# Nanobody mutants against a YdhG-like protein

The target is a YdhG-like domain-containing protein from Gammaproteobacteria.

Target sequence: MTSKKFNSVEDYLSSLDSKQGNTLRDVIDVILKNFPDLDCKLSWNVPQICRGSDYVFGVSALKNHLALAPWSAKVVEDFKARLESEGYIVKKNLFQIPNDWKIDEKLLTDLVTARIAELD

Starting nanobody: EVQLVESGGGLVQPGGSLRLSCAASGFTIDFTPMSWVRQAPGKGLEWVATILVIIFYIDYVDSVKGRFTISRDNAKKSLYLQMNSLRAEDTAVYYCARLSLNTREIEYRGQGTLVTVSS

Modelled complex:
């Protein structure tokens, strides 16, 4: 956990190891491409993809991996079997991806769709 | 309804320790910023610490860093403040608070628990 405060999403991403930064940038870009109503901002010191004031999907870098958080324990639980069968480590509120993750666009789209359905 | 109930306050000597607890009900605590704030006699509210578990956010006011630890137990829907190396200036009513995710303003707080640090 870093004590450094970041000023923007790009400030955060640029502070990371290049593999981590590039991977998180790609995750964000895929989600925003597929869900044009969402925006990404820096909030609570990490990138957060939001629909207005509603938090949809957060990303962060940890010591040896990246964390993807769909802002819903229910969404994570509903996807747990699929995620574990594909080799991901799943926590209550997030799952982990490697620093050089090959972007799984369908997985990201399915997760964000499930979270948006909770908001509607 | 949202309810926050603080406990664990008391009288302690300088250098001592106390653990405050906050029972939370009526909302999903995992996804909301939770804070401890305090009010010393005759003073305004001072922010002490905040935790937002979903994204691993924890922060403290400088005067308590290294002495206080904020934590939570998701299963018990409880927030804690472990206070070590207590000083006279830590004397205050301590409140558990839920903050707005977007504005960081206090949305709810409890009635507080008194901590007195005195010889």
């Amino acid at each position: 956990m870093t004590s450094k405060k970041f000023n923007s999403v790009e400030d955060y991403l640029s502070s990371l190891d290049s593999k981590q930064g590039n991977t998180l940038r790609d995750v964000i870009d895929v989600i925003l491409k597929n869900f044009p109503d969402l925006d990404c901002k820096l909030s609570w010191n990490v990138p957060q993809i939001c629909r207005g004031s509603d938090y949809v999907f957060g990303v962060s870098a940890l010591k040896n991996h990246l964390a993807l958080a769909p802002w819903s324990a229910k969404v994570v639980e509903d996807f747990k079997a699929r995620l574990e069968s594909e080799g991901y480590i799943v926590k209550k509120n997030l799952f982990q991806i490697p620093n050089d993750w090959k972007i799984d666009e369908k997985l990201l789209t399915d997760l964000v769709t499930a979270r948006i359905a909770e908001l509607d | 309804e949202v309810q926050l109930v603080e406990s664990g306050g008391g009288l302690v000597q300088p250098g001592g320790s106390l653990r405050l607890s906050c029972a939370a009900s009526g909302f999903t605590i995992d996804f909301t910023p939770m804070s401890w704030v305090r009010q010393a006699p005759g003073k305004g509210l001072e922010w002490v610490a905040t935790i937002l578990v979903i994204i691993f956010y924890i922060d403290y006011v400088d005067s308590v860093k290294g002495r206080f630890t904020i934590s939570r137990d998701n299963a018990k829907k409880s927030l804690y403040l472990q206070m070590n190396s207590l000083r006279a200036e830590d004397t205050a009513v301590y409140y558990c608070a839920r903050l707005s995710l977007n504005t960081r303003e206090i949305e709810y707080r409890g009635q507080g628990t008194l901590v007195t640090v005195s010889s």

All structures and binding effects here are computational predictions, not measurements.

## I58L/N102D

Problem: The binder's Ile58 rests against target Met1, and its Asn102 hydrogen-bonds to the backbone of target Ser53. How does I58L/N102D compare with the starting design?

Solution: It probably underperforms and is dropped. Both new residues only graze those partners, and binder Asp30 loses its salt bridge to target Lys92. Either edit could be responsible.

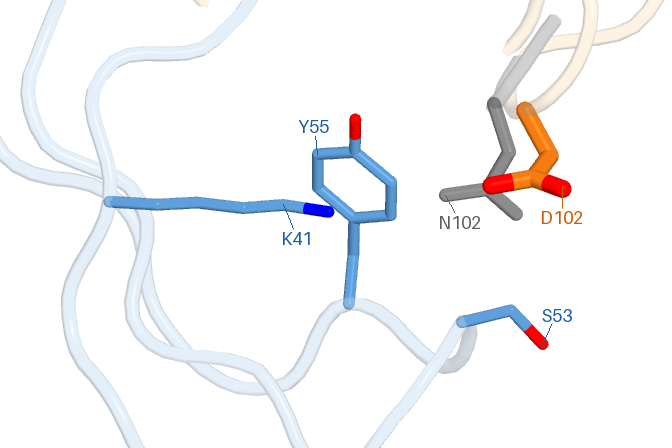
N102D beside target Lys41, Ser53 and Tyr55, with the old side chain gray, the new one orange and target residues blue. Here and below, any dashes link polar atoms that lie close in one sampled model; the description keeps to bonds found in a majority of the models.

## F31E/R104H

Problem: Binder Phe31, in CDR1, lies against target Trp71, Ser72, Ala73 and Asn93, while Arg104, in CDR3, touches target Trp44. True or false: F31E/R104H makes a weaker binder.

Solution: False; predicted binding barely shifts, so the start stays. Glu31 finds no steady partner, and His104 still meets target Trp44. New CDR3 hydrogen bonds to target Tyr55 and Lys41 may offset the lost packing.

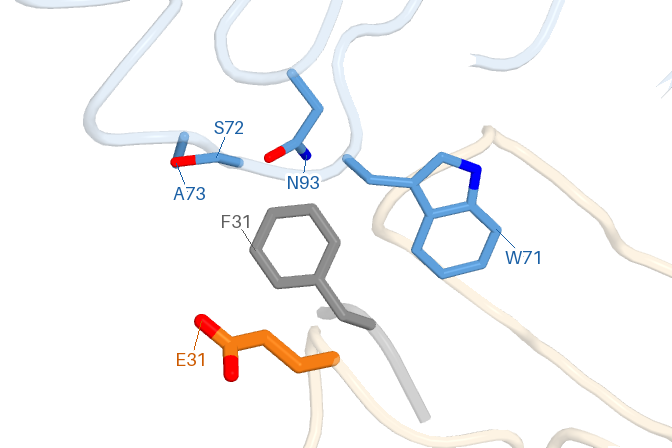
F31E beside target Trp71, Ser72, Ala73 and Asn93.

## D30S/N102P

Problem: Binder Asp30 pairs with target Lys92, and binder Asn102 bonds to target Ser53. Does D30S/N102P affect binding?

Solution: It seems to: predicted binding weakens sharply, and the mutant is dropped. Ser30 only brushes target Asn93, and Pro102 hardly reaches target Ser53. Losing two polar links is a likely cause, and proline may also constrain CDR3.

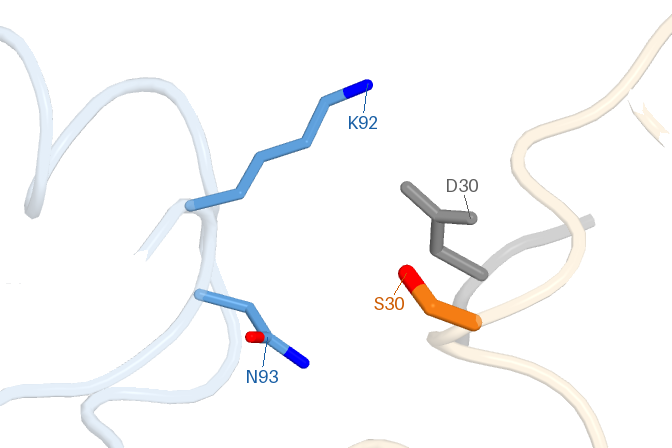
D30S near target Lys92 and Asn93.

## F31W

Problem: Binder Phe31 contacts target Trp71, Ser72, Ala73 and Asn93. True or false: relative to the best design so far, F31W would favor binding.

Solution: False; it is predicted to disfavor binding, so Phe31 stays. Trp31 touches the same target residues, leaving the result unexplained by contacts. Its larger ring may fit less comfortably.

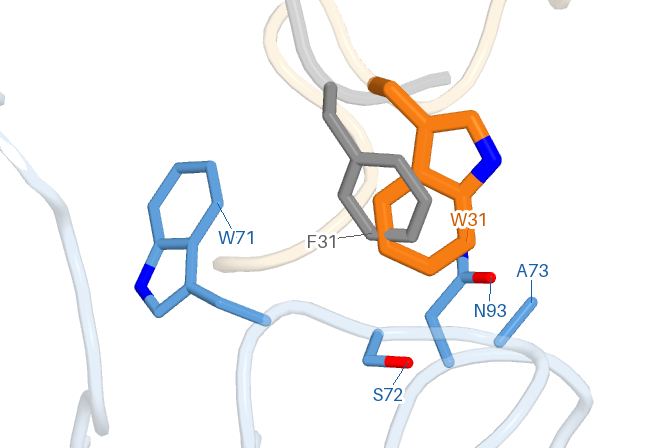
F31W with target Trp71, Ser72, Ala73 and Asn93.

## D30Y

Problem: Binder Asp30, in CDR1, forms a salt bridge with target Lys92. Is D30Y predicted to strengthen or weaken binding?

Solution: It is predicted to weaken it and is set aside. Tyr30 lies against target Asn93 and hydrogen-bonds to its side chain and backbone, but this apparently does not repay the lost charge pair.

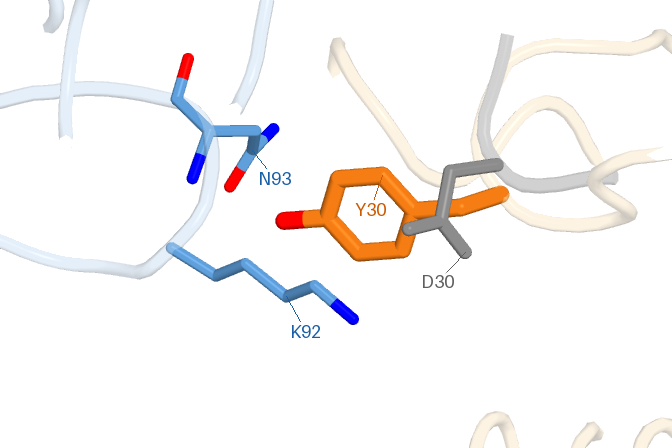
D30Y beside target Lys92 and Asn93.

## P33N/D59R

Problem: Binder Pro33, in CDR1, sits against target Trp44, and Asp59, in CDR2, forms a salt bridge with target Lys5. What is the call on P33N/D59R: keep, cut or indifferent?

Solution: Cut; predicted binding is far worse. The complex cannot be modelled reliably, so the new contacts are unknown. Asn33 may suit the target's aromatic ring poorly, and Arg59 may repel its lysine.

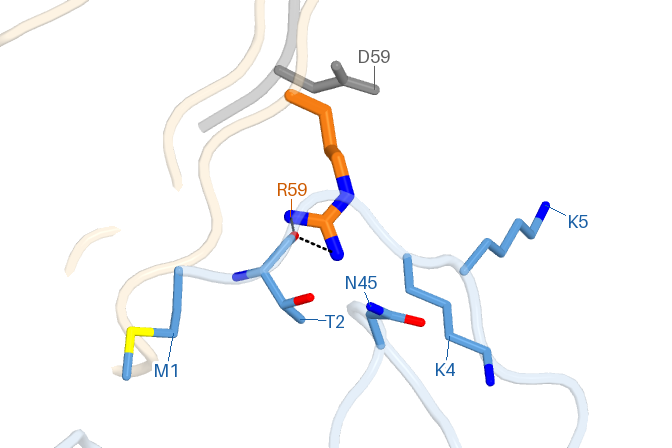
D59R near target Met1, Lys4, Lys5 and Asn45.

## F31L

Problem: The ring of binder Phe31 meets target Trp71, Ser72, Ala73 and Asn93. How does F31L compare with the best design so far?

Solution: It probably outperforms that design and is carried forward. Leu31 retains only target Asn93 as a partner, and binder Asp30 loses its salt bridge, but binder Leu52 now reaches target Trp71. The smaller side chain may let CDR2 settle more closely.

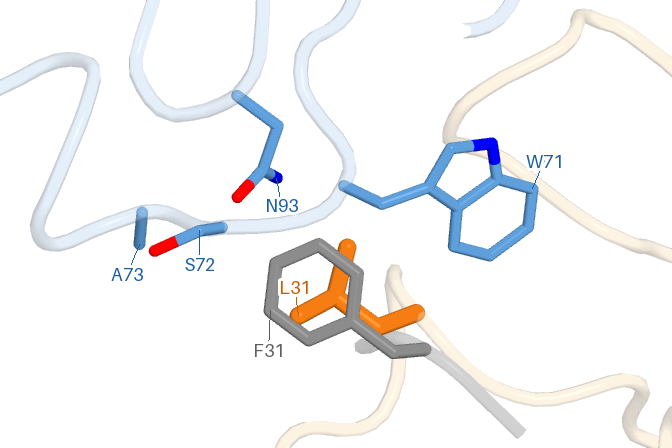
F31L among target Trp71, Ser72, Ala73 and Asn93.

## I55L

Problem: Binder Ile55, in CDR2, touches target Trp44 and Val46. True or false: I55L makes a weaker binder.

Solution: False; computed binding hardly moves, and Ile55 stays. Leu55 adds contacts with target Gln48 and Trp71, while binder Leu52 loses that same tryptophan. The gain and loss may cancel.

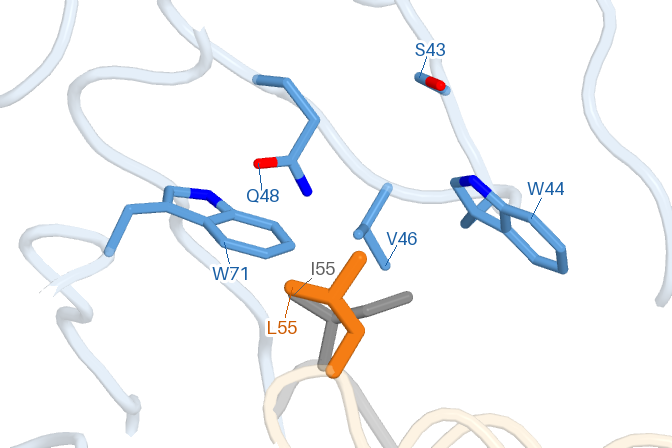
I55L with target Trp44, Val46, Gln48 and Trp71.

## L101T

Problem: Binder Leu101, in CDR3, nestles among target Trp44, Tyr55 and Trp71, making a backbone hydrogen bond to Trp44. Does L101T affect binding?

Solution: It appears to: predicted binding weakens, so the edit is dropped. Thr101 keeps the backbone bond and touches target Trp44 and Tyr55, but misses Trp71. It is probably too short and polar for this aromatic cluster.

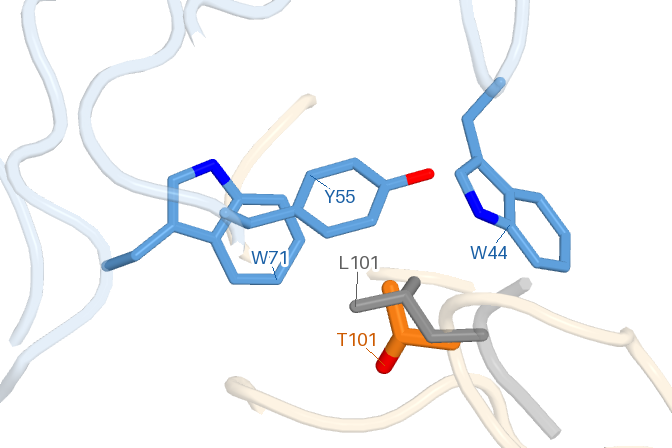
L101T among target Trp44, Tyr55 and Trp71.

## L101F

Problem: Binder Leu101 spans target Trp44, Tyr55 and Trp71. True or false: L101F would favor binding over the best design so far.

Solution: False; it is predicted to disfavor binding strongly, and Leu101 stays. No dependable binding arrangement emerges, so contacts offer no explanation. A rigid phenyl ring may be too bulky here.

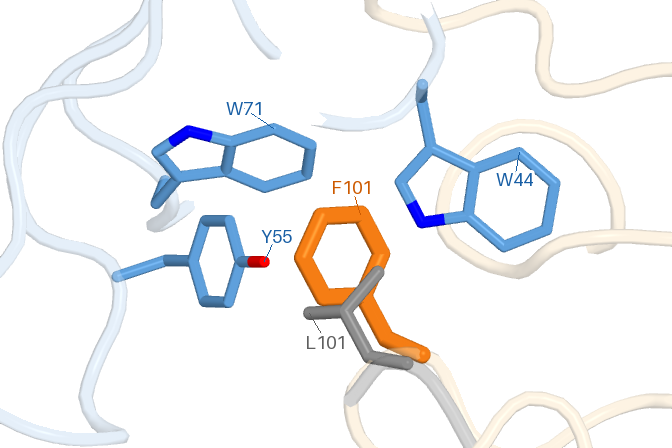
L101F beside target Trp44, Tyr55 and Trp71.

## L31Y/F56Y

Problem: Binder Leu31 touches target Asn93, and Phe56, in CDR2, lies against target Leu62, Ala67 and Leu94. Is L31Y/F56Y predicted to strengthen or weaken binding?

Solution: It is predicted to weaken it, and neither edit is kept. Tyr31 hydrogen-bonds to the backbone of target Ala73 and binder Asp30 regains its salt bridge, but Tyr56 holds only target Leu94. A hydroxyl may be unwelcome on that nonpolar patch, although bulk at binder position 31 could also contribute.

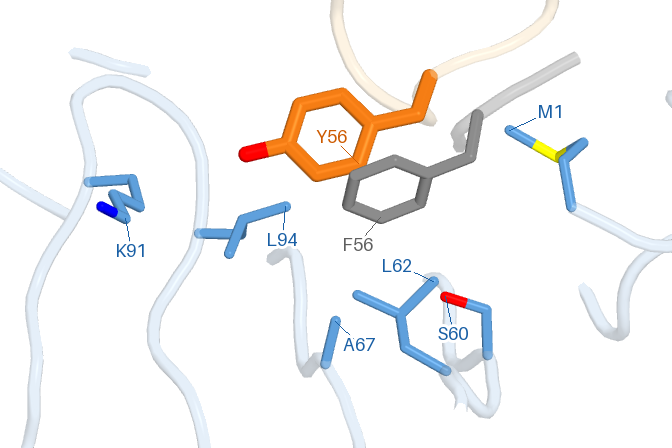
F56Y near target Ser60, Leu62, Ala67 and Leu94.

## Y57K

Problem: Binder Tyr57, in CDR2, rests on target Trp44 and Asn45. Is Y57K a keep, a cut or indifferent?

Solution: A cut; predicted binding worsens greatly. Lys57 touches only target Trp44. Binder Leu52 parts from target Trp71, and binder Asp59 loses its salt bridge to target Lys5. Lysine probably replaces the ring's broad face poorly, and its charge may disturb that pairing.

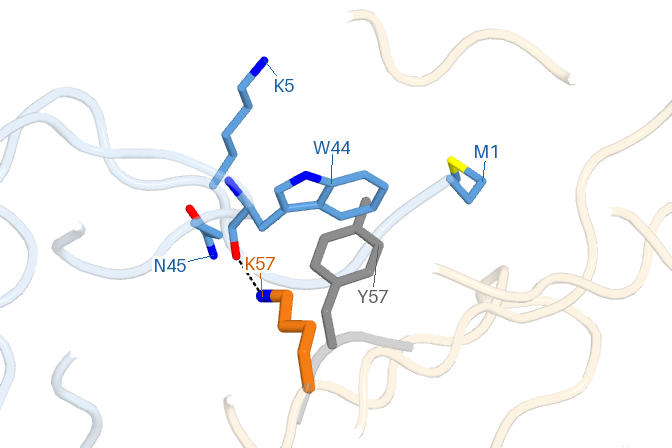
Y57K with target Met1, Lys5, Trp44 and Asn45.

## T28N/L101D

Problem: Binder Thr28, in CDR1, grazes target Lys92, while binder Leu101 contacts target Trp44, Tyr55 and Trp71. How does T28N/L101D compare with the best design so far?

Solution: It probably underperforms by a wide margin and is dropped. Asn28 still only grazes the lysine. Asp101 makes backbone hydrogen bonds to target Trp44 and Tyr55 but no longer packs against either tryptophan. A charge among these rings is the likely problem, though the edits are not tested separately.

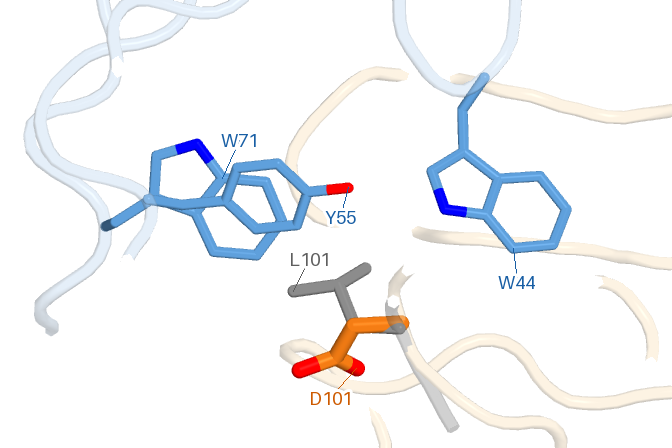
L101D among target Trp44, Tyr55 and Trp71.

## T28D/M34I

Problem: In the binder's CDR1, Thr28 hardly reaches target Lys92, and Met34 has no lasting target contact. True or false: T28D/M34I makes a weaker binder.

Solution: False; it is predicted to bind more strongly, and both edits are carried forward. Asp28 forms a salt bridge with target Lys92, Ile34 stays off the interface, and binder Phe56 adds target Ser60. The charge pair plausibly helps, but Ile34 could act indirectly.

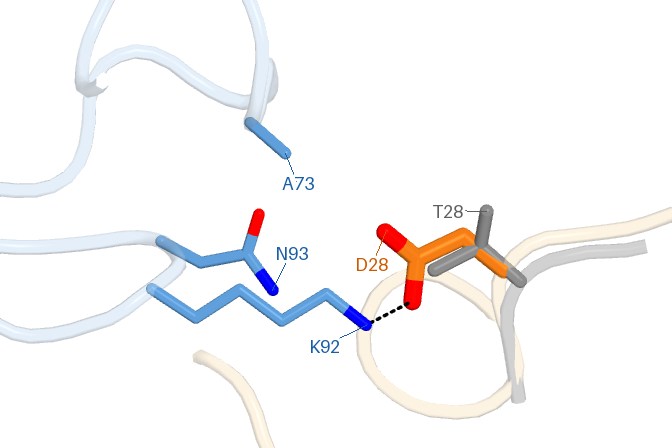
T28D near target Ala73, Lys92 and Asn93.

## I55G

Problem: Binder Ile55 leans on target Trp44 and Val46. Does I55G affect binding?

Solution: It seems to: predicted binding improves, making this the best design so far. Gly55 merely skims target Trp44, Val46 and Ser60, so contacts do not explain the gain. Removing the side chain may ease crowding or loop strain.

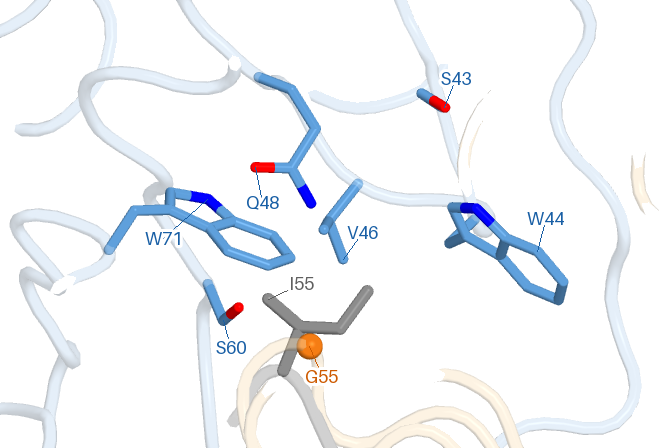
I55G beside target Trp44, Val46, Gln48 and Ser60.

## L52M

Problem: Binder Leu52, in CDR2, bridges target Trp44 and Trp71. True or false: relative to the best design so far, L52M would favor binding.

Solution: False; it is expected to disfavor binding, so Leu52 stays. Met52 reaches both rings, but binder Asp30, Ile54 and Leu101 lose, respectively, a salt bridge to target Lys92 and packing against target Asn93 and Trp44. The longer side chain may nudge its neighbors out of place.

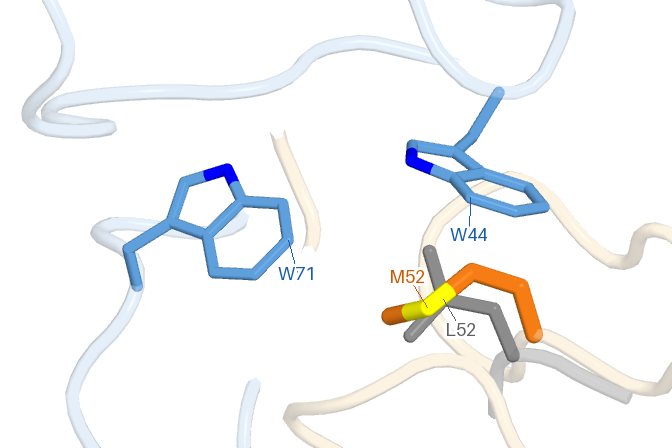
L52M with target Trp44 and Trp71.

## G55S/S100N

Problem: Binder Gly55 skims target Trp44, Val46 and Ser60, and Ser100, in CDR3, just brushes target Trp44. Is G55S/S100N predicted to strengthen or weaken binding?

Solution: It is predicted to strengthen it, and both edits are kept. Ser55 hydrogen-bonds to target Gln48, while Asn100 remains peripheral. Binder Asp59 now touches target Lys5 without a salt bridge. A hydrogen bond with little added bulk may explain the gain, though Asn100 could share the credit.

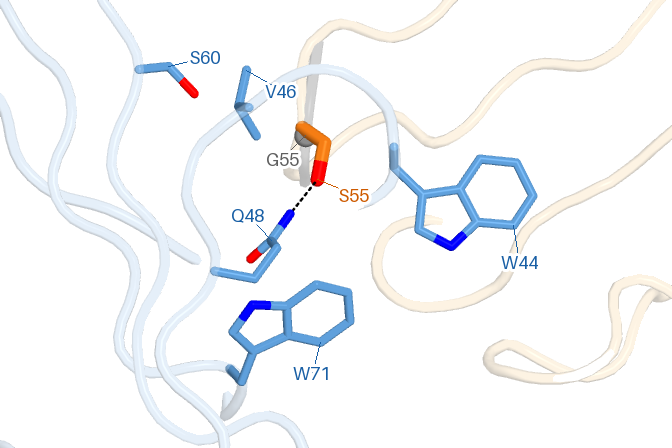
G55S near target Trp44, Val46, Gln48 and Ser60.

## P33S/L52I

Problem: Binder Pro33 meets target Trp44, and binder Leu52 meets target Trp44 and Trp71. What is the call on P33S/L52I: keep, cut or indifferent?

Solution: Cut; predicted binding is much worse. Both new residues touch target Trp44, but Ile52 misses Trp71, and binder Ser55 loses its bond to target Gln48. Altered branching or a looser CDR1 may outweigh a restored salt bridge to target Lys5 and a new backbone bond to target Tyr55.

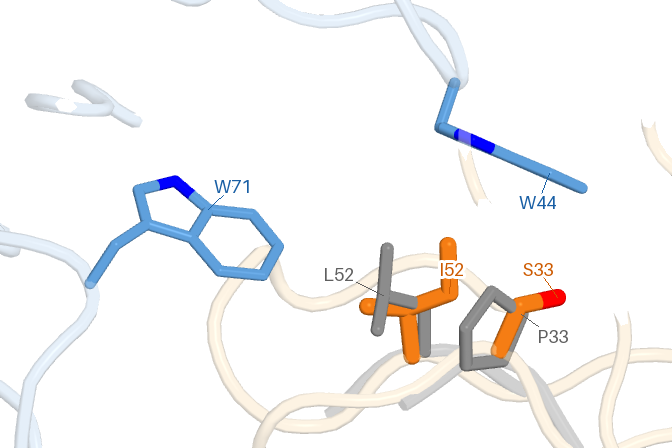
P33S/L52I beside target Trp44 and Trp71.

## D59W

Problem: Binder Asp59 rests against target Lys5. How does D59W compare with the best design so far?

Solution: It probably matches that design, so Asp59 stays. Trp59 has no steady target contact. Near target Lys92, binder Asn74 gains a hydrogen bond, and the like charge of binder Arg72 is no longer close. These shifts may compensate, or the lost contact may matter little.

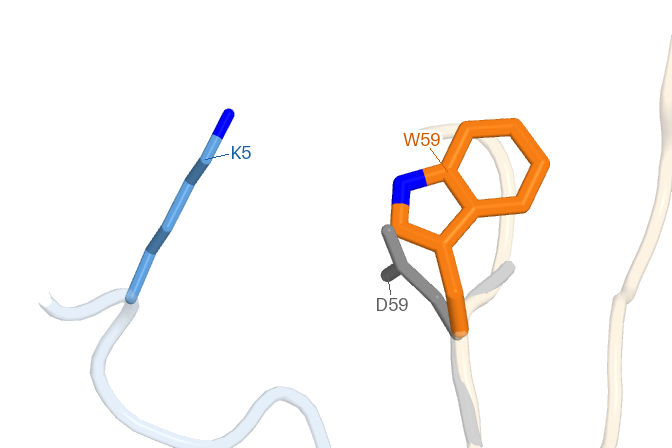
D59W near target Lys5.

## The final design and what the target wants

The best design overall carries T28D/F31L/M34I/I55S/S100N. It is predicted to bind far better than the start, with a confidently modelled interface.

Final sequence: EVQLVESGGGLVQPGGSLRLSCAASGFDIDLTPISWVRQAPGKGLEWVATILVISFYIDYVDSVKGRFTISRDNAKKSLYLQMNSLRAEDTAVYYCARLNLNTREIEYRGQGTLVTVSS

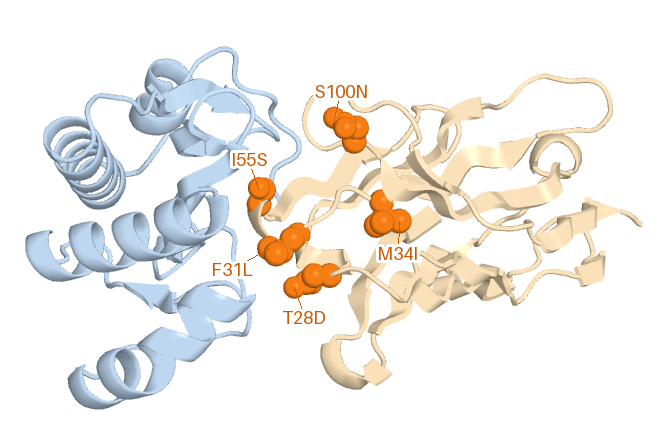
The whole final complex, with the target pale blue, the binder pale orange and side chains that differ from the start as orange spheres.

The predictions favor closely fitted packing around target Trp44 and Trp71. Binder Leu52 and Leu101 touch both rings, supported by Pro33, Thr50, Ile54 and Tyr57. At binder position 101, leucine does better than a shorter polar side chain or a larger aromatic one. Binder Phe56 covers a second nonpolar patch, at target Leu62, Ala67 and Leu94.

Around that core, the favored binder has a moderately sized leucine at position 31 and a small residue at 55, where serine can bond to target Gln48. Its Asp28 and Asp30 pair with target Lys92, and its Asn102 bonds to the backbone of target Ser53. Binder position 59 tolerates tryptophan in this setting.

The predictions argue against tyrosine at binder position 30, tryptophan at 31, methionine at 52 and lysine at 57. Replacing binder Pro33, Phe56 or Asn102, or charging position 101, also looks risky, though that evidence comes only from paired edits. Added contacts alone are a poor guide to predicted binding, since an edit can cost its neighbors theirs.